Reading mutations in a minibinder against a Flavobacterium DUF2147 protein

The surface this binder covers is a largely hydrophobic patch, formed by several strands and neighbouring loops and short helices, with charged and polar side chains around its rim. It belongs to the target, a DUF2147 domain-containing protein from an unclassified Flavobacterium. All structures and binding effects described here are computed predictions, not measurements, and they may be mistaken.

Target sequence: MPALKSCLPALTNNRFKKHNRIPKLHHILNEEAMKTFYLVVFIITTFFVPKQTQNSRDAVLGKWTNEDKTRVVEFVNTGISYNAIIRKAPDESIVGKNQITDIIYSNGIYNGKVNFPKKGKSYPCRLRIKNDGSIELTVKVGFINKSQIWTRIK

Starting binder sequence: DEAGERAFEKLLSQAEEIKDIWEYMGMGTEEEFEKLDNFMEELEEAAEEGKSKEEFEELLERFLQ

A model of the two together, with the target as the first chain:
């Protein structure tokens, strides 16, 4: 008995003449809703991917100076990483050399290697751009970490 | 003892390396350099007294506080 009652949907069409009109109107609205949904999804995906990732990673680019302004470095994109090039230093013989190499951005942190050219040594380092727009550089040597604040310049 | 000597040589070498990179990068205050110099002097004194590895580790712990 239940199966026969379930099989009578077509007999209700006459009872629902307004039903046919309403479904066709809803059908038109469903098509417009699908177009709107597709556009919204497209906008959201485009908005999330390029601006969030690109702005965060590339924020390091440009020139930065230490607290007493005796050293200036310029971060440049090398394609697969960033380098920080010395543009000003107390010892002018190192100008043009890389202060930091192999800088990789991941999860809000830049990791790289600080170079000490005259000793031929490199040290792991970490950079983070702080909320005030400065860089906190942390260098690990032996049993100690030491941080230095760099500020952007033009 | 030999373990103490190895601890001394390692810690002194690391302290010297720390000073070098800090001077190069313009890191550290005069007070921080003095603290590091004092630590290096303590290492040398402990080595002359023949201190153990564990005593050198205690010196490092106090420095890092």
């Amino acid at each position: 008995m239940p199966a026969l009652k379930s099989c009578l949907p077509a007999l209700t069409n006459n009872r629902f003449k307004k039903h046919n009109r309403i479904p066709k109107l809803h059908h038109i609205l469903n098509e417009e809703a699908m177009k709107t949904f597709y556009l919204v999804v497209f906008i959201i995906t485009t908005f999330f991917v390029p601006k969030q990732t690109q702005n965060s990673r590339d924020a390091v680019l440009g020139k930065w100076t230490n607290e007493d302004k005796t050293r200036v470095v310029e971060f440049v994109n090398t394609g697969i990483s960033y380098n920080a090039i010395i543009r000003k230093a107390p010892d002018e013989s190192i100008v043009g050399k890389n202060q930091i190499t192999d800088i990789i951005y991941s999860n809000g942190i830049y990791n790289g290697k600080v170079n000490f050219p005259k000793k031929g040594k490199s040290y792991p380092c970490r950079l983070r751009i702080k909320n005030d727009g400065s860089i906190e550089l942390t260098v690990k040597v032996g049993f100690i970490n030491k941080s230095q604040i760099w500020t952007r310049i033009k | 003892d030999e373990a103490g000597e190895r601890a001394f040589e390692k810690l002194l070498s690391q302290a010297e390396e720390i000073k070098d990179i800090w001077e190069y990068m313009g890191m550290g205050t005069e007070e921080e350099f003095e603290k590091l110099d004092n630590f290096m002097e303590e290492l040398e004194e402990a080595a002359e007294e023949g201190k153990s590895k564990e005593e050198f580790e205690e010196l490092l712990e106090r420095f890092l506080q």

The binder has 65 residues in three helices. Helix 1 lies across the target's F116, Y123 and V141, and the loop after it runs past the target's K146 and Q148. All three helices meet the target's F143, which sits in a loop. Each variant is made from the best design so far and compared with it.

What happens when E17S and D20G are made together in helix 1? The binder's E17 forms a salt bridge with the target's K121, hydrogen bonds to Y123 and lies against V141, while its D20 pairs with the target's K119. Predicted binding is about the same, and the starting design stays. The serine only grazes the target's Y123 and V141, and the glycine hardly reaches F116. These rim salt bridges seem dispensable here, although one mutation could be masking the other.

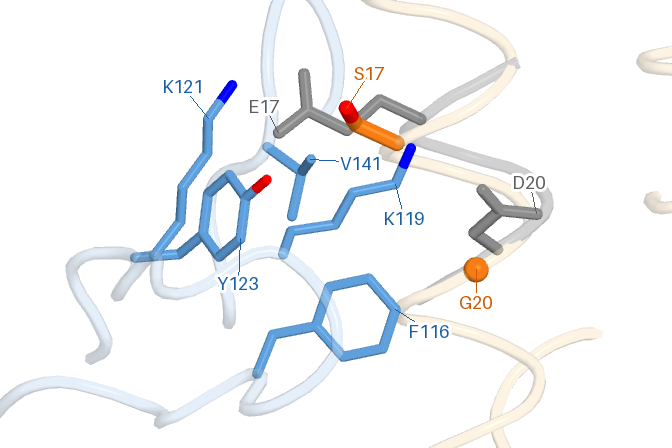
E17S and D20G near the target's F116, K119, K121, Y123 and V141, with old side chains in gray, new ones in orange and target residues in blue. Throughout, dashed lines are the polar contacts of just the one model drawn; a bond that most other predictions lack is treated as absent in the text.

How does E32I fare, given that this helix 2 glutamate forms a salt bridge with the target's K146? Predicted binding is far weaker, and the mutation is dropped. Isoleucine makes only glancing contact with that lysine and cannot balance its charge. The binder's M25 also loses its backbone hydrogen bond to the target's Q148, and a few new contacts nearby do not compensate. This charge pair probably helps hold the end of helix 1 and the following loop in place.

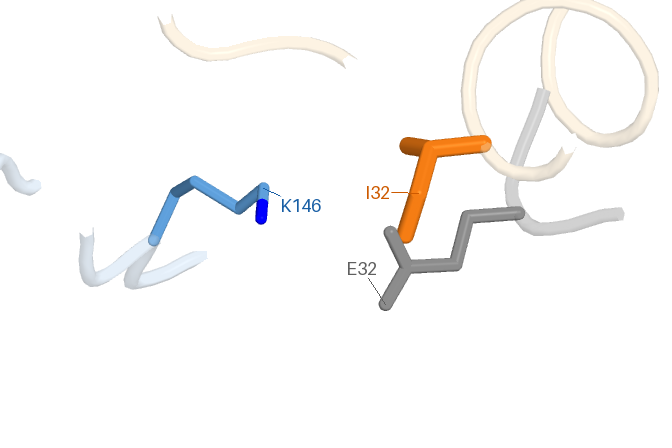
E32I beside the target's K146.

The binder's Q14, in helix 1, rests against the target's G142 and F143. What does Q14N do? It is predicted to impair binding and is not kept. Asparagine retains the amide but is one carbon shorter, and it touches F143 without reaching G142. Length seems to matter for covering this target loop.

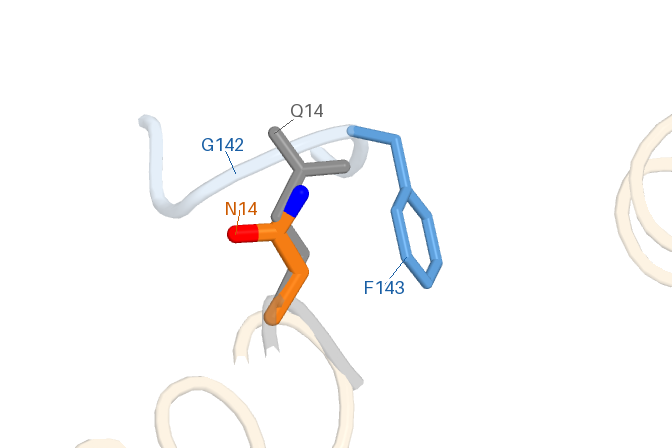
Q14N beside the target's G142 and F143.

What is the effect of L64A, near the end of helix 3, where leucine just brushes the target's F143? The predicted effect is negative, so leucine stays. Alanine has no lasting contact with the target, and the bond from the binder's M25 backbone to the target's Q148 disappears. So little direct contact hardly explains the result; the leucine may support the binder's own helix packing.

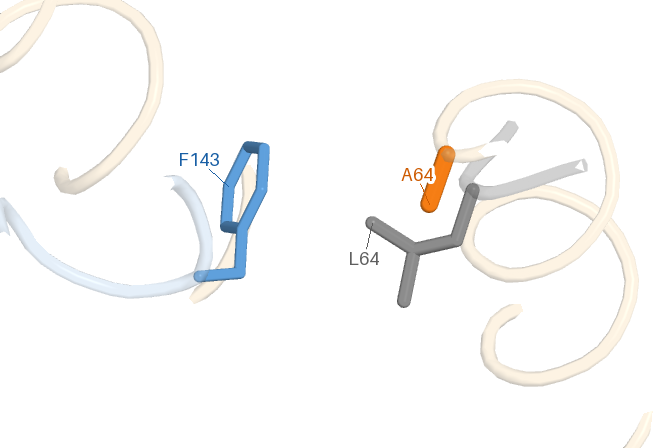
L64A and the target's F143.

In the loop after helix 1, the binder's G26 makes a backbone hydrogen bond to the target's Q148. What follows from G26R? The variant is predicted to bind better and becomes the best design so far. Arginine keeps the backbone bond, forms a salt bridge with the target's D68 and hydrogen bonds to T70. The gain probably comes from a long, positive side chain reaching an acidic loop that glycine leaves unused.

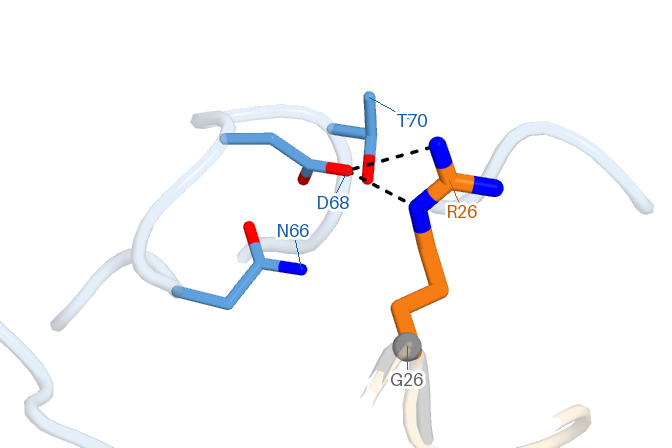
G26R with the target's N66, D68 and T70, the old binder laid onto the new pose.

What about M27K together with E41P? The binder's M27, in the same loop, lies against the target's V139, K146 and Q148, while E41 in helix 2 has no regular target contact. The pair is predicted to be very harmful and is discarded. The variant cannot be placed on the target with confidence, so its contacts are unknown. Lysine could be repelled by the target's K146, and proline could disrupt helix 2, but their effects cannot be separated.

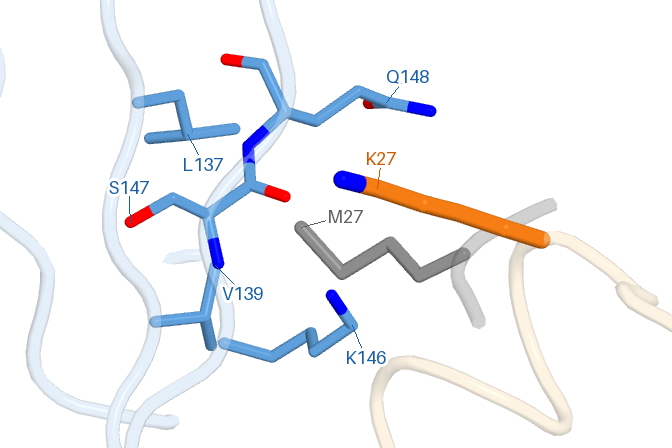
M27K with the target's L137, V139, K146, S147 and Q148, the variant laid onto the earlier design's pose.

Does L12M make a difference, at a helix 1 position with no persistent target contact? It is predicted to be harmless but brings no gain, and leucine remains. Methionine does not engage the target either, as might be expected for a similar hydrophobic residue outside the interface.

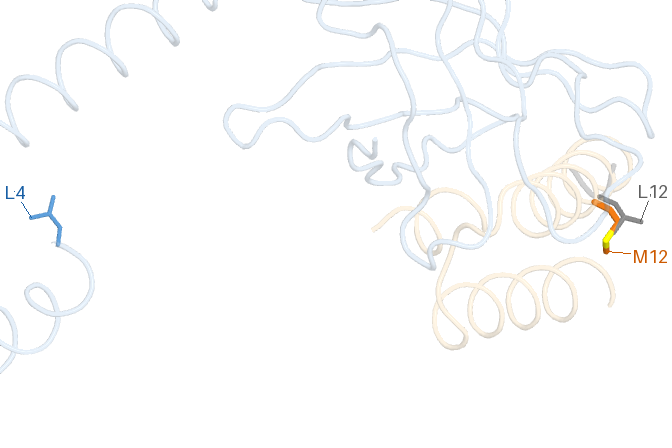
L12M, with the target's L4 also drawn.

The binder's I18, in helix 1, nestles among the target's V141, F143 and I144. How does I18T compare? Predicted binding is weaker, and isoleucine is retained. Threonine touches only I144. Other binder residues lose contacts too: E17 with the target's Y123, I21 with V141, and F39 with F143. A smaller, more polar side chain probably fills this hydrophobic spot poorly and loosens the fit around it.

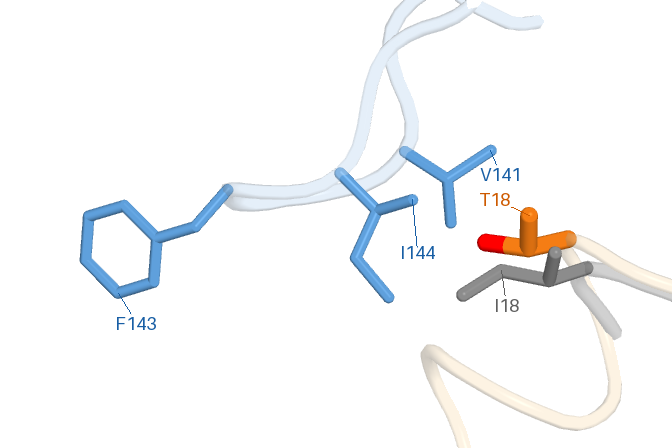
I18T among the target's V141, F143 and I144.

One helical turn along, the binder's I21 contacts the target's F116, Y123 and V141. What does I21F bring? It is predicted to improve binding and is carried forward alongside G26R. Phenylalanine keeps those partners and also reaches the target's V114 and V139, while the binder's Y24 gains hydrogen bonds to the target's R71 and Q99. The ring seems to fill hydrophobic space that isoleucine leaves empty.

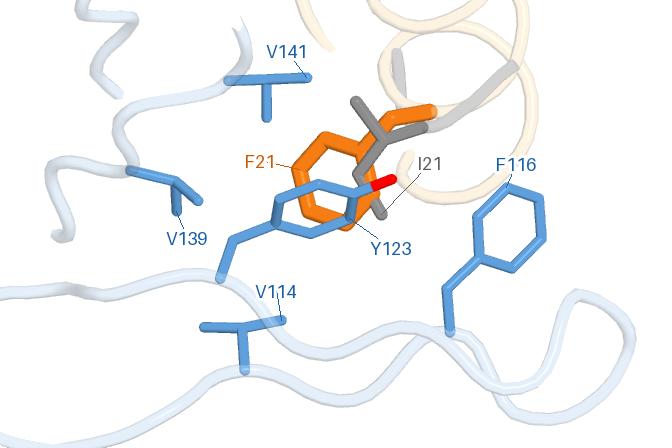
I21F among the target's V114, F116, Y123, V139 and V141.

What does F63Y do in helix 3, where phenylalanine leans on the target's F143 and I144? Predicted binding is essentially unchanged, so phenylalanine stays. Tyrosine meets the same target residues, which suggests that the ring makes the contact and the added hydroxyl is simply tolerated.

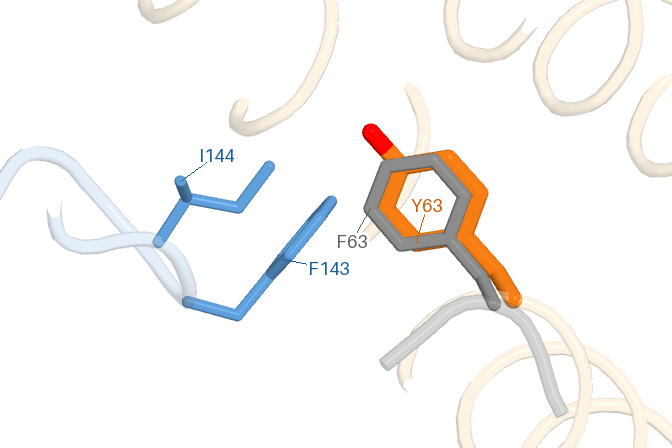
F63Y beside the target's F143 and I144.

How do F21W and M27L fare as a pair? The binder's F21 sits among the target's V114, F116, Y123, V139 and V141, and M27 now touches K146 and Q148. Predicted binding is stronger, and both mutations join the best design so far. Each new residue keeps its predecessor's partners. The binder's L36 gains contact with the target's F143, while Y24 loses the target's Q99 and M25 loses its backbone bond to Q148. Tryptophan may fill the hollow more completely, but neither mutation can be credited alone.

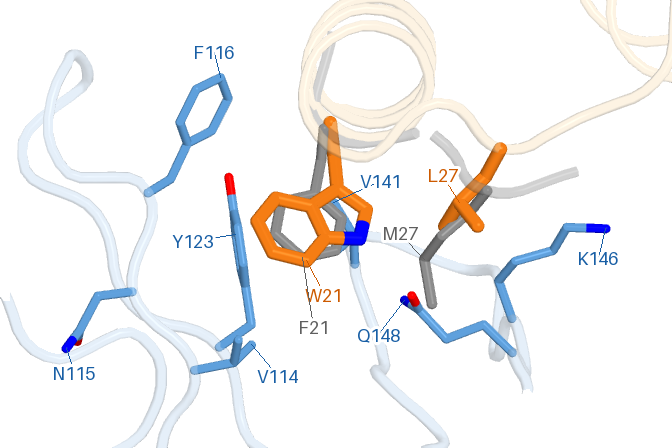
F21W and M27L with the target's V114, N115, F116, Y123, V141, K146 and Q148.

At this stage the binder's D20, in helix 1, touches the target's F116 and forms a salt bridge with K119. What is the result of D20V? The variant is predicted to bind worse and is set aside. Valine keeps only the F116 contact, and the binder's Y24 slips off the target's P117. Since glycine was tolerated here alongside E17S in the starting design, the lost charge may not be the whole reason. A branched hydrophobic residue may fit this rim badly, or the aspartate may matter more in the present design.

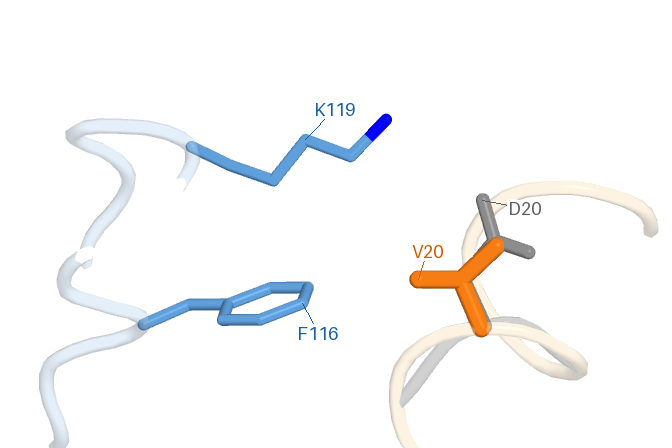
D20V beside the target's F116 and K119.

Near the end of helix 1, the binder's Y24 lies against the target's I94, F116 and P117 and hydrogen bonds to R71 through both backbone and side chain. What happens with Y24F? The predicted effect is neutral, and tyrosine is kept. Phenylalanine preserves the hydrophobic contacts and the backbone bond, and rests against R71. The hydroxyl's hydrogen bond therefore appears to add little.

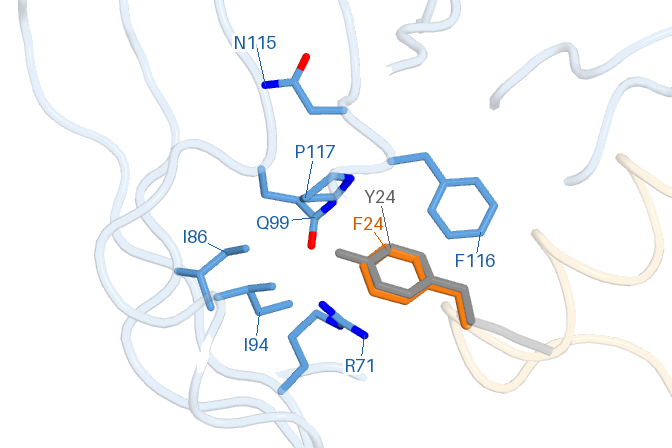
Y24F with the target's R71, I86, I94, Q99, N115, F116 and P117.

And Y24R, which replaces that same ring against the target's I94, F116 and P117? It is predicted to impair binding severely, so tyrosine stays. Arginine keeps the backbone bond to the target's R71 but gives up the ring's hydrophobic contacts and brings a positive charge close to K119. The binder's D20 and W21 lose some contacts as well. Lost packing and charge repulsion probably both contribute.

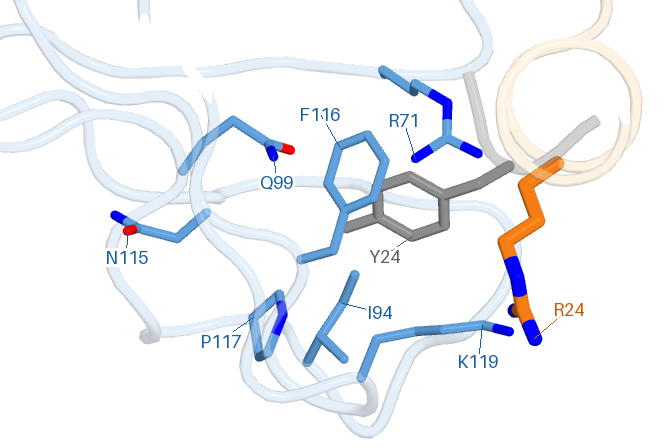
Y24R with the target's R71, I94, Q99, N115, F116, P117 and K119.

The binder's E17 now touches the target's K121, Y123 and V141, with a hydrogen bond to Y123. How does E17N compare? Predicted binding holds about level, and the mutation is not adopted. Asparagine contacts only the target's K121, hydrogen bonding to it, and the binder's Y24 loses touch with the target's P117. This helix 1 position appears not to need a negative charge.

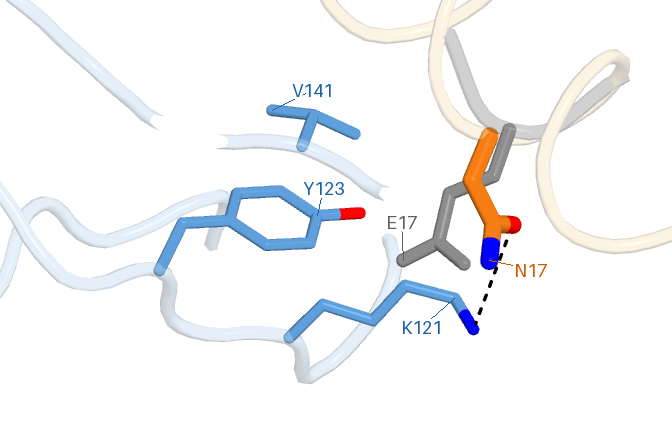
E17N near the target's K121, Y123 and V141.

What if E17A trims the same glutamate, which touches the target's K121, Y123 and V141, to a methyl group? This is predicted to be harmless, with no advantage, and glutamate remains. Alanine scarcely meets Y123 and V141, and the binder's Y24 again loses the target's P117. Together with the serine and asparagine variants, this suggests that position 17 contributes little despite its visible contacts.

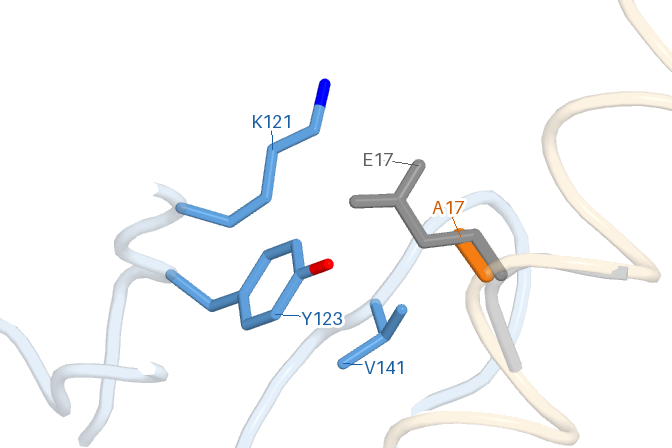
E17A near the target's K121, Y123 and V141.

What comes of combining L12Y with L27M? The binder's L12 stands clear of the target, while its loop residue L27 lies against the target's K146 and Q148. Predicted binding stays much the same, and neither mutation is kept. Tyrosine makes no lasting target contact, and methionine has the same partners as leucine. The binder's Y24 regains the target's Q99, while M25 loses Q99 but recovers its backbone bond to Q148. Either residue seems acceptable at 27. That hints that tryptophan drove the earlier paired gain, although L12Y prevents a clean test.

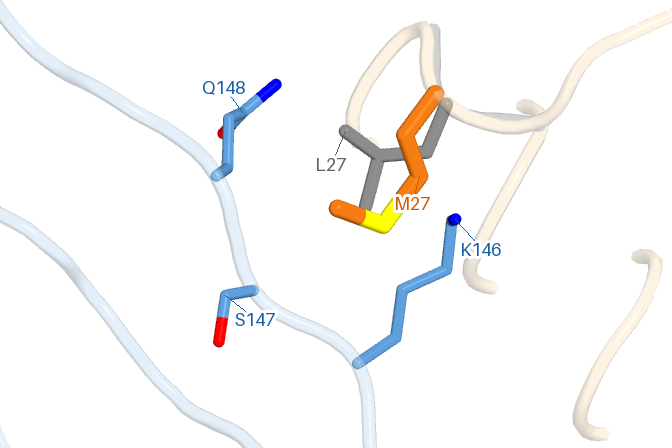
L27M beside the target's K146, S147 and Q148.

How does Y24Q fare, putting an uncharged amide where the ring meets the target's R71, I94, F116 and P117? The predicted effect is strongly negative, and the variant is dropped. Only the backbone bond to R71 survives, and the binder's E17, W21 and M25 also lose contacts. Glutamine is so costly without any positive charge that the missing aromatic ring is the likeliest common cause here and in Y24R.

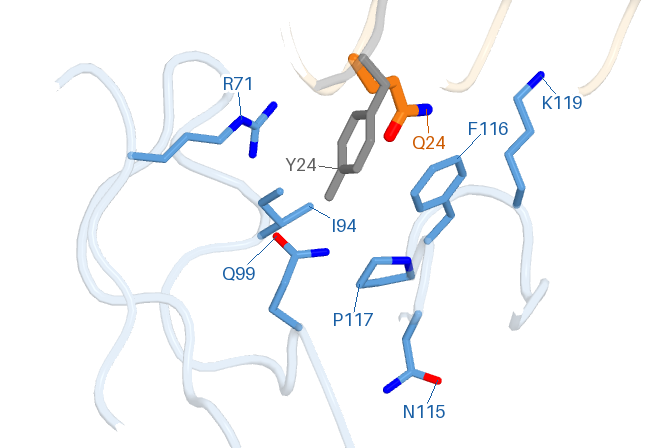
Y24Q with the target's R71, I94, Q99, N115, F116, P117 and K119.

What does F63L do to the helix 3 residue that contacts the target's F143 and I144? It is predicted to leave binding about where it was, so phenylalanine remains. Leucine keeps F143 but no longer reaches I144. A sizeable hydrophobic side chain seems sufficient here, aromatic or not.

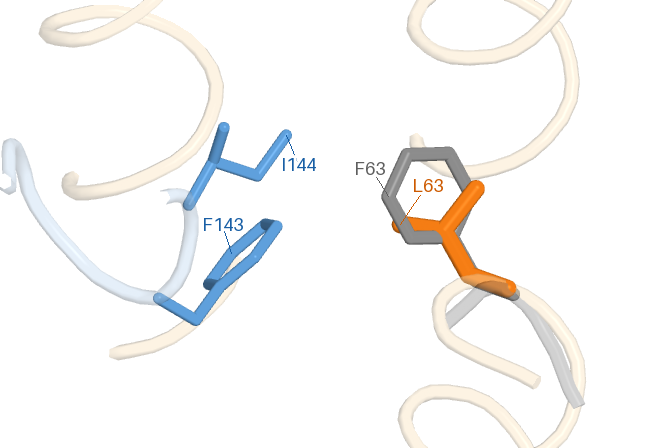
F63L beside the target's F143 and I144.

The best design overall is the one reached with F21W and M27L, which differs from the start by I21W, G26R and M27L. It is predicted to bind far better than the starting design, and its interface is modelled with confidence.

Final binder sequence: DEAGERAFEKLLSQAEEIKDWWEYMRLGTEEEFEKLDNFMEELEEAAEEGKSKEEFEELLERFLQ

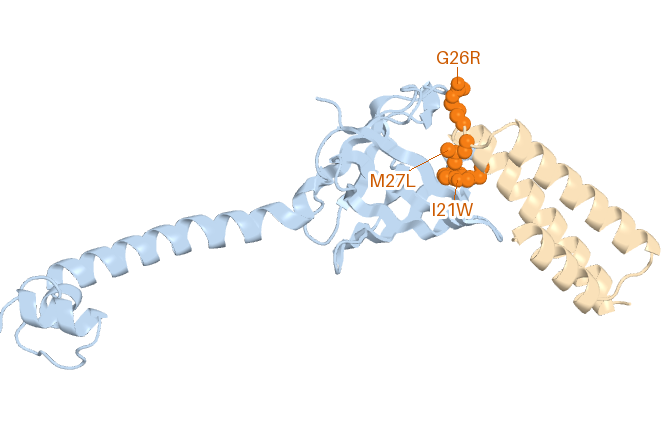
The whole final complex, with the target in pale blue, the binder in pale orange and the side chains that differ from the start as orange spheres.

For this target, the predictions favor a hydrophobic face on helix 1 with charged partners at particular points on the rim. Binder position 21 does best with a large aromatic side chain among the target's V114, F116, Y123, V139 and V141. Position 24 calls for tyrosine or phenylalanine against the target's I94, F116 and P117. Around the target's F143, the predictions prefer isoleucine at binder position 18, glutamine at 14 and leucine at 64, while 63 accepts phenylalanine, tyrosine or leucine.

At the rim, they favor arginine at binder position 26 for the target's D68 and T70, glutamate at 32 for K146, and aspartate over valine at 20 beside K119. Leucine or methionine serves at binder position 27, and positions 12 and 17 tolerate every substitution tried. The changes predicted to cost most are replacing the ring at 24 with a polar or positive side chain, trading the glutamate at 32 for a hydrophobic residue, and combining lysine at 27 with proline in helix 2.